Nanobody mutations against a DUF596 domain-containing protein

The starting design is a 121-residue nanobody (VHH) with no reliable predicted position on its target, a DUF596 domain-containing protein from Gammaproteobacteria. All structures and effects here are computed, not measured, and each effect comes from comparing the scores of predicted interfaces.

Target sequence: MHPAEFSFADRREIFFWALTRLLKEGRIKLAKHGKFLEGSVDEQVERFRQAFPKTEEEMEDGIWFFDESCPGGAVWVLEDGSLEWT

Starting design: QVQLQESGGGLVQPGGSLRLSCAASGRTISGATVSWFRQAPGKEREFVATAFGYNSAAFYADSVQGRFTVSRDNAKNTVYLQMNSLKPEDTAVYYCAIDSGGFFGFGPLYWGQGTQVTVSS

This is the structural model for those sequences.
């Protein structure tokens, strides 16, 4: 990775890399309206890519993650198997 | 006001180790994304590592993968960067930044003041 600066595009790619890794490792699950998202990790990440804002302004400083268009929110899977809802 | 203070920098021989600290005040680091960056003289700021959320999954730049480890101590409101097998190329001012946009980030970044790391050849 050769970022000349830490741009919105750089932050976006780091986010998707990290999301994919966390999901594949079982460290995180995605949920919306109290229900875990269905589908494979790749399908869930692709839904996120398709819905993700194309501009930094549309992210509204992170508020977009609470918008209805966001596919899901994080539920952290702790080492003892318990869940930490956000 | 969110404030970050880096510490733990210094002069070290190649192959040596340092542990940097990033102490936060004004908000909890619990649930926040905290990242490390570095800047060498005459170069642009470079991403080093990110610690995500409560049970930090970590993401590392290729240049430090396998040598650097991030960790957090929520009780001390502090994030650490353990740097092993240091090389002259790691010489830089190291900054931490906290992302105010919740667990997934994309909020404003708040930067620390930096701590100098010098790896003498």
């Amino acid at each position: 990775m050769h970022p000349a600066e830490f741009s919105f595009a750089d932050r976006r790619e780091i986010f998707f890399w990290a999301l994919t890794r966390l999901l594949k490792e079982g460290r995180i699950k995605l949920a919306k309206h109290g229900k875990f998202l269905e589908g494979s990790v790749d399908e869930q990440v692709e839904r996120f890519r398709q819905a993700f804002p194309k501009t930094e302004e549309e992210m509204e400083d992170g508020i977009w993650f609470f918008d209805e268009s966001c596919p899901g929110g994080a539920v952290w899977v702790l080492e003892d198997g318990s869940l930490e809802w956000t | 006001q969110v404030q970050l203070q880096e510490s733990g920098g210094g002069l070290v021989q190649p192959g040596g180790s340092l542990r940097l600290s990033c102490a936060a005040s004004g908000r909890t680091i619990s649930g926040a994304t905290v990242s490390w960056f570095r800047q060498a003289p005459g170069k642009e700021r470079e991403f080093v590592a990110t610690a995500f959320g409560y049970n930090s999954a970590a993401f590392y730049a290729d240049s430090v993968q396998g040598r650097f480890t991030v960790s957090r101590d929520n009780a001390k409101n502090t994030v650490y960067l353990q740097m092993n097998s240091l090389k002259p190329e790691d010489t830089a001012v190291y900054y931490c930044a906290i992302d105010s946009g919740g667990f997934f980030g994309f909020g404003p970044l708040y930067w620390g003041q930096g701590t100098q790391v010098t790896v003498s050849s």

Residues are numbered sequentially along each chain, not by an antibody scheme. All mutations are in the binder, and each mutant is built from and compared with the best design so far.

The first mutant, Phe104→His/Phe106→Pro/Leu109→Met, changes three hydrophobic CDR3 residues whose contacts are unknown. Predicted binding is reduced. The nanobody's placement remains uncertain, so no contact explains the drop.

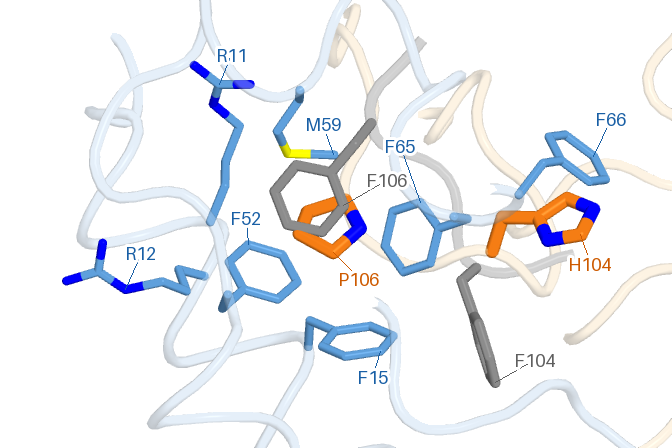
Phe106→Pro and Phe104→His, with old side chains in gray, new ones in orange, and target residues including Arg11, Phe15 and Phe65 in blue. In every panel, a dashed line is a polar contact in that particular model; some don't hold up in repeat predictions, and the text doesn't count them.

Asn55→Tyr/Phe103→Tyr/Phe104→Arg adds a ring to CDR2, and a hydroxyl and a positive charge to CDR3. Predicted binding is essentially unchanged, there is still no dependable pose, and the starting design is retained.

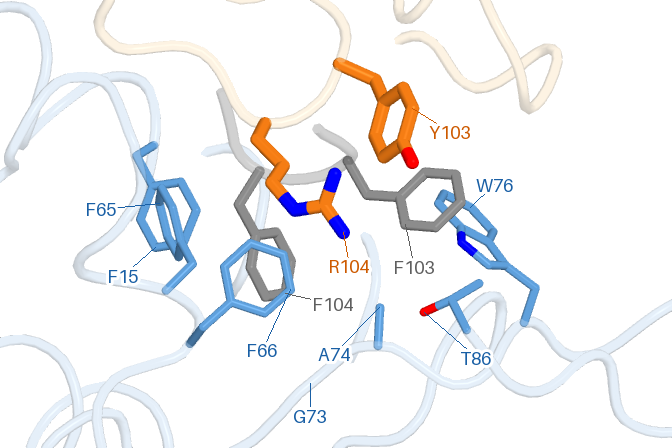
Phe104→Arg and Phe103→Tyr with target Phe15, Phe65 and Trp76.

Phe103→Tyr/Phe104→Gln/Phe106→Asn makes all three CDR3 phenylalanines more polar. This mutant scores below the starting design. Lost hydrophobic surface may be the cause, but there is no settled interface to confirm it.

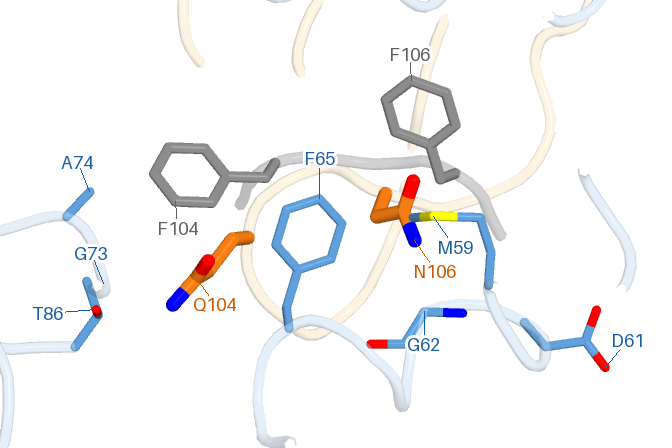
Phe106→Asn and Phe104→Gln with target Met59, Asp61 and Phe65.

Ser56→Asn/Phe104→Lys/Gly107→Arg/Pro108→Ala puts an amide in CDR2, while CDR3 gains two positive charges and loses a proline. It is inferior by the score, and its position is too uncertain to suggest why.

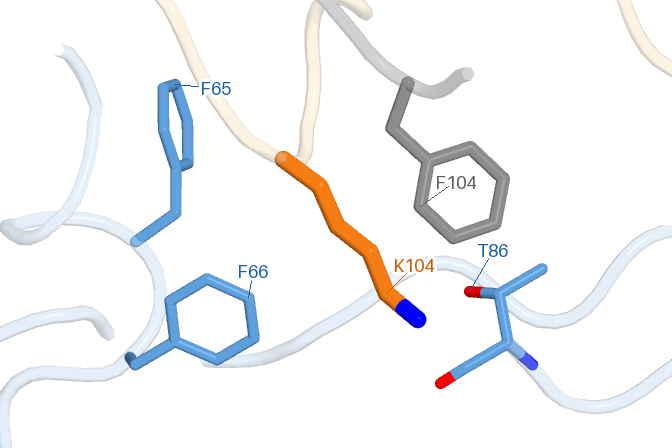
Phe104→Lys with target Phe65, Phe66 and Thr86, the old binder overlaid on the new pose.

Phe59→Tyr/Phe104→Trp swaps one aromatic residue for another in each of CDR2 and CDR3. Predicted binding is greatly improved, and this becomes the best design so far. A defined pose appears, with Tyr59 against target Ile14 and Trp17, and Trp104 among target Phe15, Leu19, Leu22, Ile28 and Phe65. The larger indole plausibly fills this mostly helical, hydrophobic patch well, though either mutation could account for the gain.

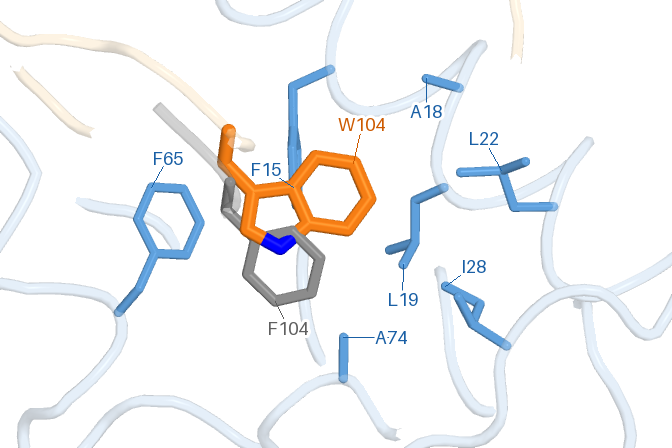
Phe104→Trp with target Phe15, Leu19, Leu22, Ile28 and Phe65.

Thr50→Ser/Tyr54→Arg/Ser56→Thr/Tyr59→Met reworks CDR2. Beforehand, Thr50 grazes target Phe6, Tyr54 rests on target Trp76, Ser56 meets target Leu22 and Trp76, and Tyr59 lies on target Ile14 and Trp17. The mutant scores far below the best design so far. In a shifted pose, Ser50 and Thr56 make no lasting contact, Arg54 only brushes target Glu84 and Thr86, and Met59 meets target Trp17, Ala18 and Leu22. Removing both rings probably weakens the loop's packing.

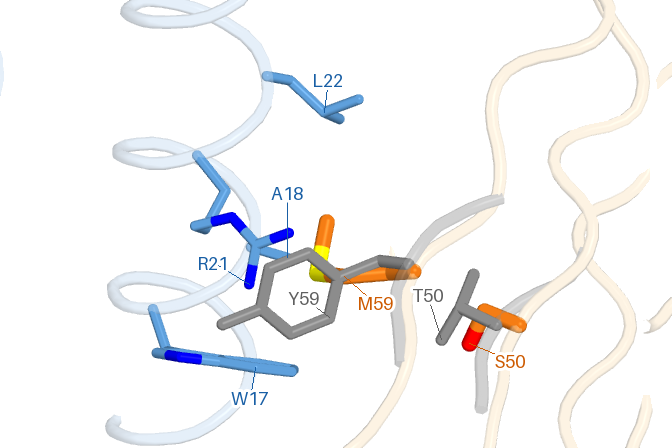
Tyr59→Met and Thr50→Ser with target Trp17, Ala18 and Leu22, the old binder overlaid on the new pose.

Tyr54→Arg/Tyr59→Phe/Asp99→Leu/Trp104→Phe alters the same two tyrosines, the tryptophan in the hydrophobic patch, and a CDR3 aspartate that forms a salt bridge with target Arg11. Predicted binding is sharply reduced, and the defined pose is lost. Leucine cannot keep the salt bridge and phenylalanine offers less surface than tryptophan, so both may contribute.

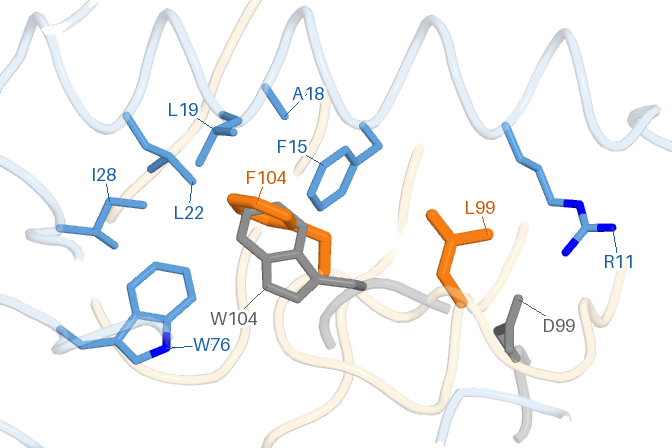
Trp104→Phe and Asp99→Leu with target Arg11, Phe15, Leu19 and Leu22.

Tyr59→Phe/Phe106→Met removes the hydroxyl from the ring beside target Trp17 and replaces a CDR3 ring surrounded by target Phe8, Arg11, Arg12, Phe15, Phe52, Met59 and Phe65. The result is far inferior by the score. The binder shifts, bringing Phe59 against target Trp17, Arg21 and Leu22, while Met106 keeps the old site but misses target Phe15 and Met59. Either the missing hydroxyl or the thinner packing could be responsible.

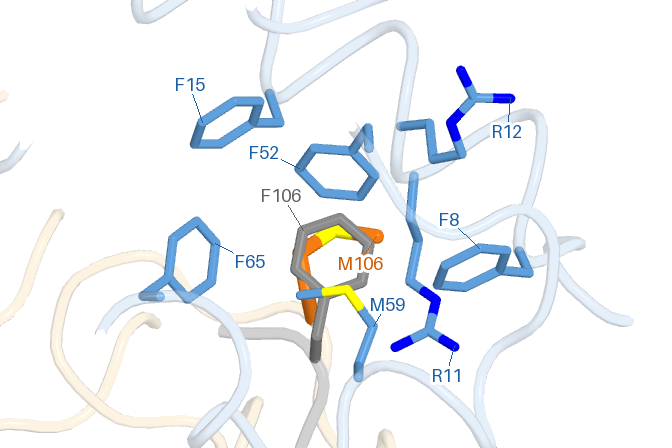
Phe106→Met with target Phe8, Arg11, Phe15 and Phe65.

In Phe52→Arg/Ala57→Tyr/Asp99→Glu, the outgoing CDR2 residues are Phe52, on target Ile14 and Ala18, and Ala57, on target Trp17; Asp99 pairs with target Arg11. Predicted binding is greatly reduced, and the binder can no longer be placed reliably. A charge on a nonpolar surface, extra bulk and a longer acid might each disturb the fit.

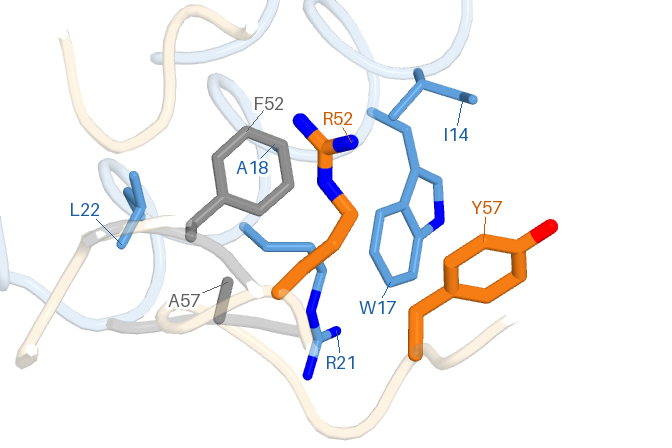
Phe52→Arg and Ala57→Tyr with target Ile14, Trp17 and Ala18.

Tyr54→Arg/Trp104→Pro/Phe106→Met replaces the ring on target Trp76 and two rings that share target Phe15 and Phe65. It scores below the best design so far. The pose moves and Arg54 gains a salt bridge to target Glu84, but Pro104 reaches only target Phe15, and Met106 loses target Arg12 and Met59. The lost hydrophobic packing likely outweighs the new charge pair.

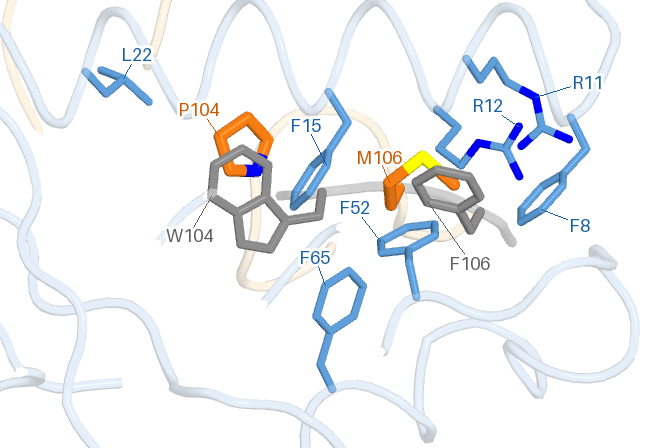
Phe106→Met and Trp104→Pro with target Phe8, Phe15, Leu22 and Phe65.

Asn55→Ala/Asp99→Phe/Gly101→Gln/Gly105→Asp changes the partner of target Arg11 and three lightly engaged residues: Asn55 near target Arg27, Gly101 near target Asp61 and Gly62, and Gly105 near target Gly62 and Phe65. The score falls steeply, and no clear pose remains. Possible causes are the broken salt bridge, a less flexible CDR3 and a new acid close to target Asp61.

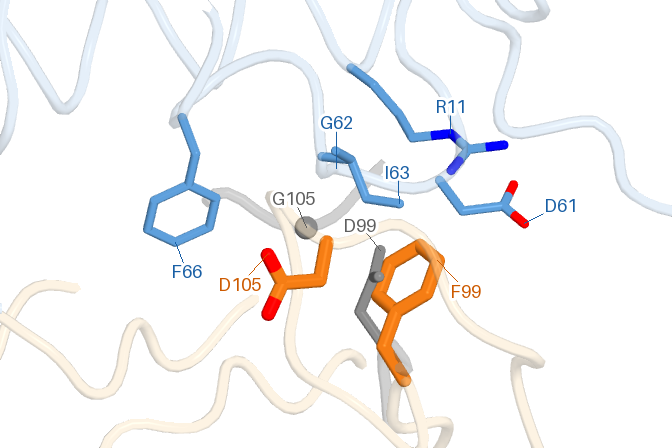
Asp99→Phe and Gly105→Asp with target Arg11, Asp61 and Gly62, the mutant overlaid on the earlier pose.

Tyr54→Arg/Phe103→Trp/Gly105→Leu starts from Tyr54 on target Trp76, Phe103 on target Leu22 and Trp76, and Gly105 skimming target Gly62 and Phe65. Predicted binding is improved, and all three mutations are carried forward. The binder settles differently, with Arg54 lying on target Trp76 and forming a salt bridge to target Glu84. Trp103 sits among target Phe15, Leu30, Phe48, Phe65, Gly73 and Ala74, while Leu105 contacts target Arg11 and Ile14, with a backbone hydrogen bond to the former. Fuller packing and the charge pair probably act together, although framework Glu44 now approaches the similarly charged target Asp10.

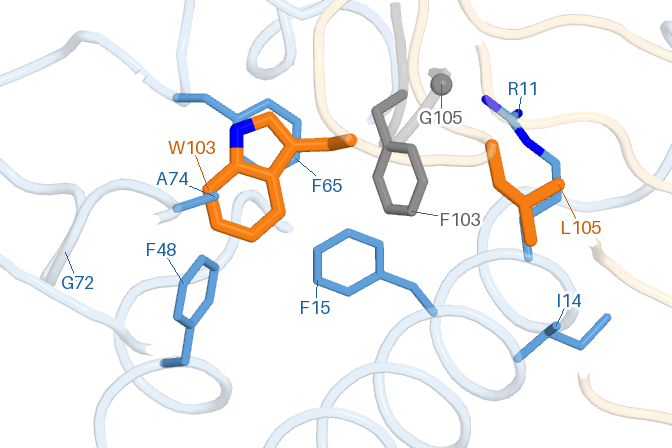
Phe103→Trp and Gly105→Leu with target Arg11, Ile14, Phe15, Phe48 and Phe65.

Next is Phe52→Tyr/Ser56→Arg/Gly102→Val. In the current pose, binder Phe52 rests on target Leu22 and Trp76, Ser56 hydrogen-bonds to target Arg27 and Glu79, and Gly102 just reaches target Trp76. This mutant is far inferior by the score and has no trustworthy placement. Arg56 may be repelled by target Arg27, and the other two substitutions may crowd target Trp76.

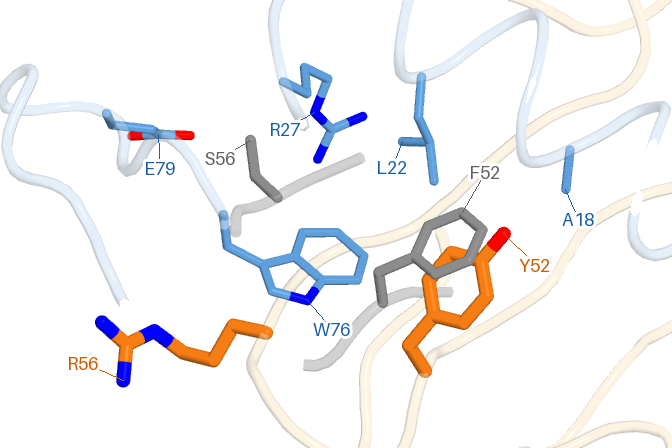
Phe52→Tyr and Ser56→Arg with target Leu22, Arg27, Trp76 and Glu79.

Arg54→His/Leu105→Asn exchanges the salt-bridge partner of target Glu84 and the leucine on target Arg11 and Ile14. Predicted binding is reduced. With the binder repositioned, His54 contacts target Trp76 and Leu78 and hydrogen-bonds to target Glu84, while Asn105 only skims target His2, Phe6 and Arg11. This suggests that the charge pair, the leucine's contacts or both are useful.

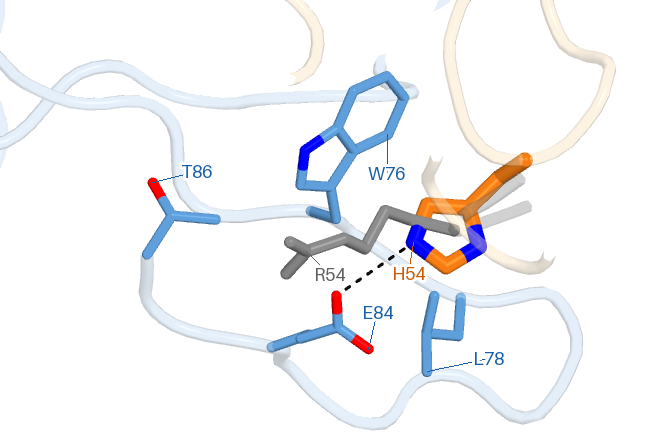
Arg54→His with target Trp76, Leu78 and Glu84.

Thr33→Asn/Ser56→Lys/Phe106→Met/Pro108→Leu spans all three CDRs. Thr33 has no consistent contact, Ser56 bonds to target Arg27 and Glu79, and Pro108 leans on target Asp61. Phe106 occupies the site around target Phe8 and Phe15 and shares a backbone hydrogen bond with target Gly62. The mutant scores above the best design so far and replaces it. Asn33 brushes target Trp76, Lys56 lies along target Glu79 and keeps the backbone hydrogen bond to it, and Met106 retains most of the old packing. Leu108 gains a backbone-to-backbone hydrogen bond with target Asp61. Proline has no amide hydrogen to donate, so its replacement is a plausible, though unproven, source of the gain.

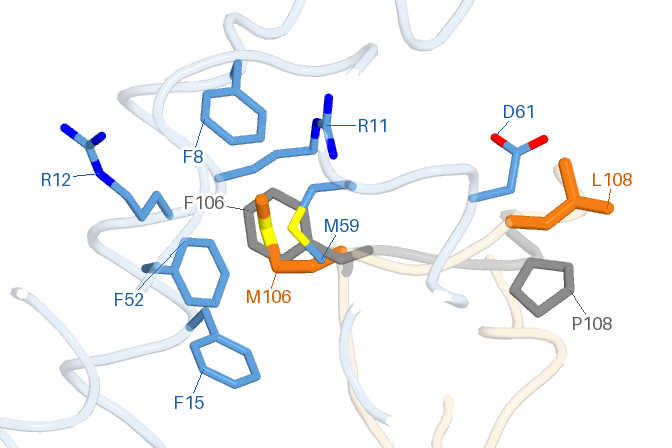
Phe106→Met and Pro108→Leu with target Phe8, Phe15, Met59 and Asp61.

Phe52→Trp/Arg54→Tyr/Ala57→Lys/Tyr59→Arg returns to CDR2, where Phe52 and Arg54 both touch target Trp76, Arg54 pairs with target Glu84, and Ala57 meets target Arg27. Tyr59 lies against target Trp17, Ala18, Arg21, Leu22 and Glu25, hydrogen-bonding to that glutamate and to the leucine's backbone. Predicted binding is greatly reduced, and the pose becomes uncertain. The new positive charges may clash with target Arg21 and Arg27, and the salt bridge is no longer possible.

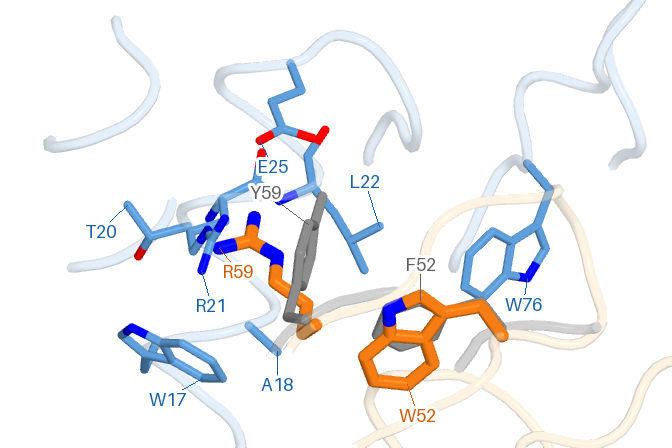
Tyr59→Arg and Phe52→Trp with target Trp17, Arg21, Glu25 and Trp76, the mutant overlaid on the earlier pose.

Ala57→Val/Tyr59→His/Trp103→Phe enlarges the residue on target Arg27 and shrinks the rings that reach target Glu25 and Phe48. It scores far below the best design so far, with no reliable position on the target. Histidine may be too short for tyrosine's hydrogen bonds, phenylalanine may underfill the tryptophan's site, and valine may be a tight fit.

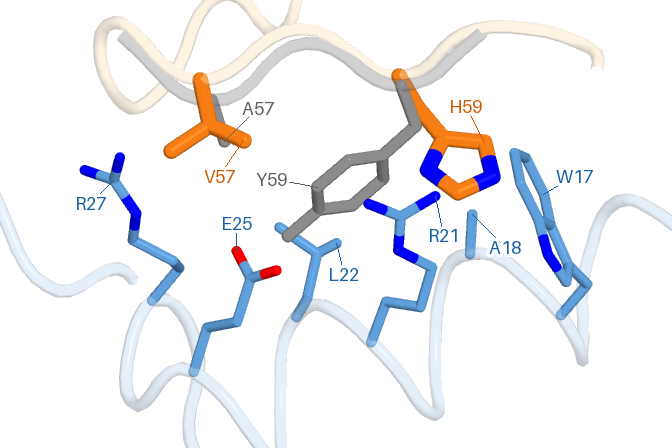
Tyr59→His and Ala57→Val with target Trp17, Glu25 and Arg27, the mutant overlaid on the earlier pose.

The best design overall carries Thr33→Asn/Tyr54→Arg/Ser56→Lys/Phe59→Tyr/Phe103→Trp/Phe104→Trp/Gly105→Leu/Phe106→Met/Pro108→Leu. It scores far above the starting design, and its interface is predicted with confidence.

Final design: QVQLQESGGGLVQPGGSLRLSCAASGRTISGANVSWFRQAPGKEREFVATAFGRNKAAYYADSVQGRFTVSRDNAKNTVYLQMNSLKPEDTAVYYCAIDSGGWWLMGLLYWGQGTQVTVSS

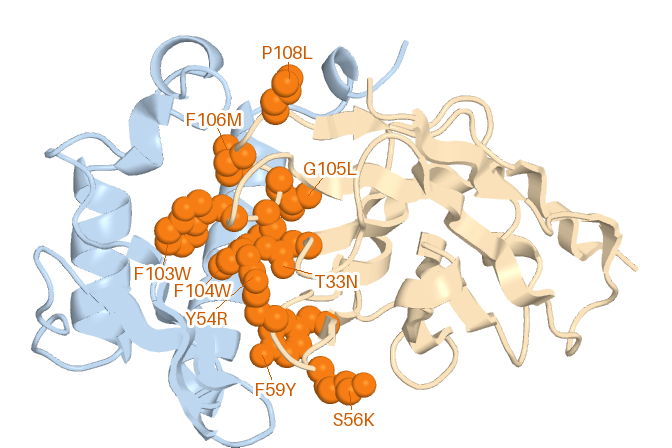
The whole final complex, with the target in pale blue, the binder in pale orange, and side chains that differ from the start as orange spheres.

Against this target, the predictions favor large hydrophobic CDR3 side chains gathered around target Phe15. Trp103 reaches target Leu30, Phe48 and Phe65, while Trp104 covers target Ala18, Leu19, Leu22, Ile28 and Trp76 and hydrogen-bonds to the backbone of target Phe15. Leu105 adds packing on target Ile14. Binder position 106, beside target Phe8, holds phenylalanine or methionine in the higher-scoring designs, with no clear case for methionine itself. Leucine at 108 allows a backbone bond to target Asp61.

In CDR2, the predictions favor Tyr59 with its hydrogen bonds to target Leu22 and Glu25, Phe52 against target Leu22 and Trp76, and a small residue at 57. Arg54 suits target Trp76 and Glu84, but it also appears in lower-scoring mutants and cannot offset every loss elsewhere. The binder's framework contributes too, with Phe37 on target Phe6 and Phe47 on target Ile14 and Trp17.

The predictions argue against shrinking either tryptophan, making binder positions 103 to 106 polar, replacing binder Phe52, Tyr59 or Asp99, and adding bulk at 57. Because every mutant combines several mutations, these preferences are inferences from the combinations and their modelled contacts.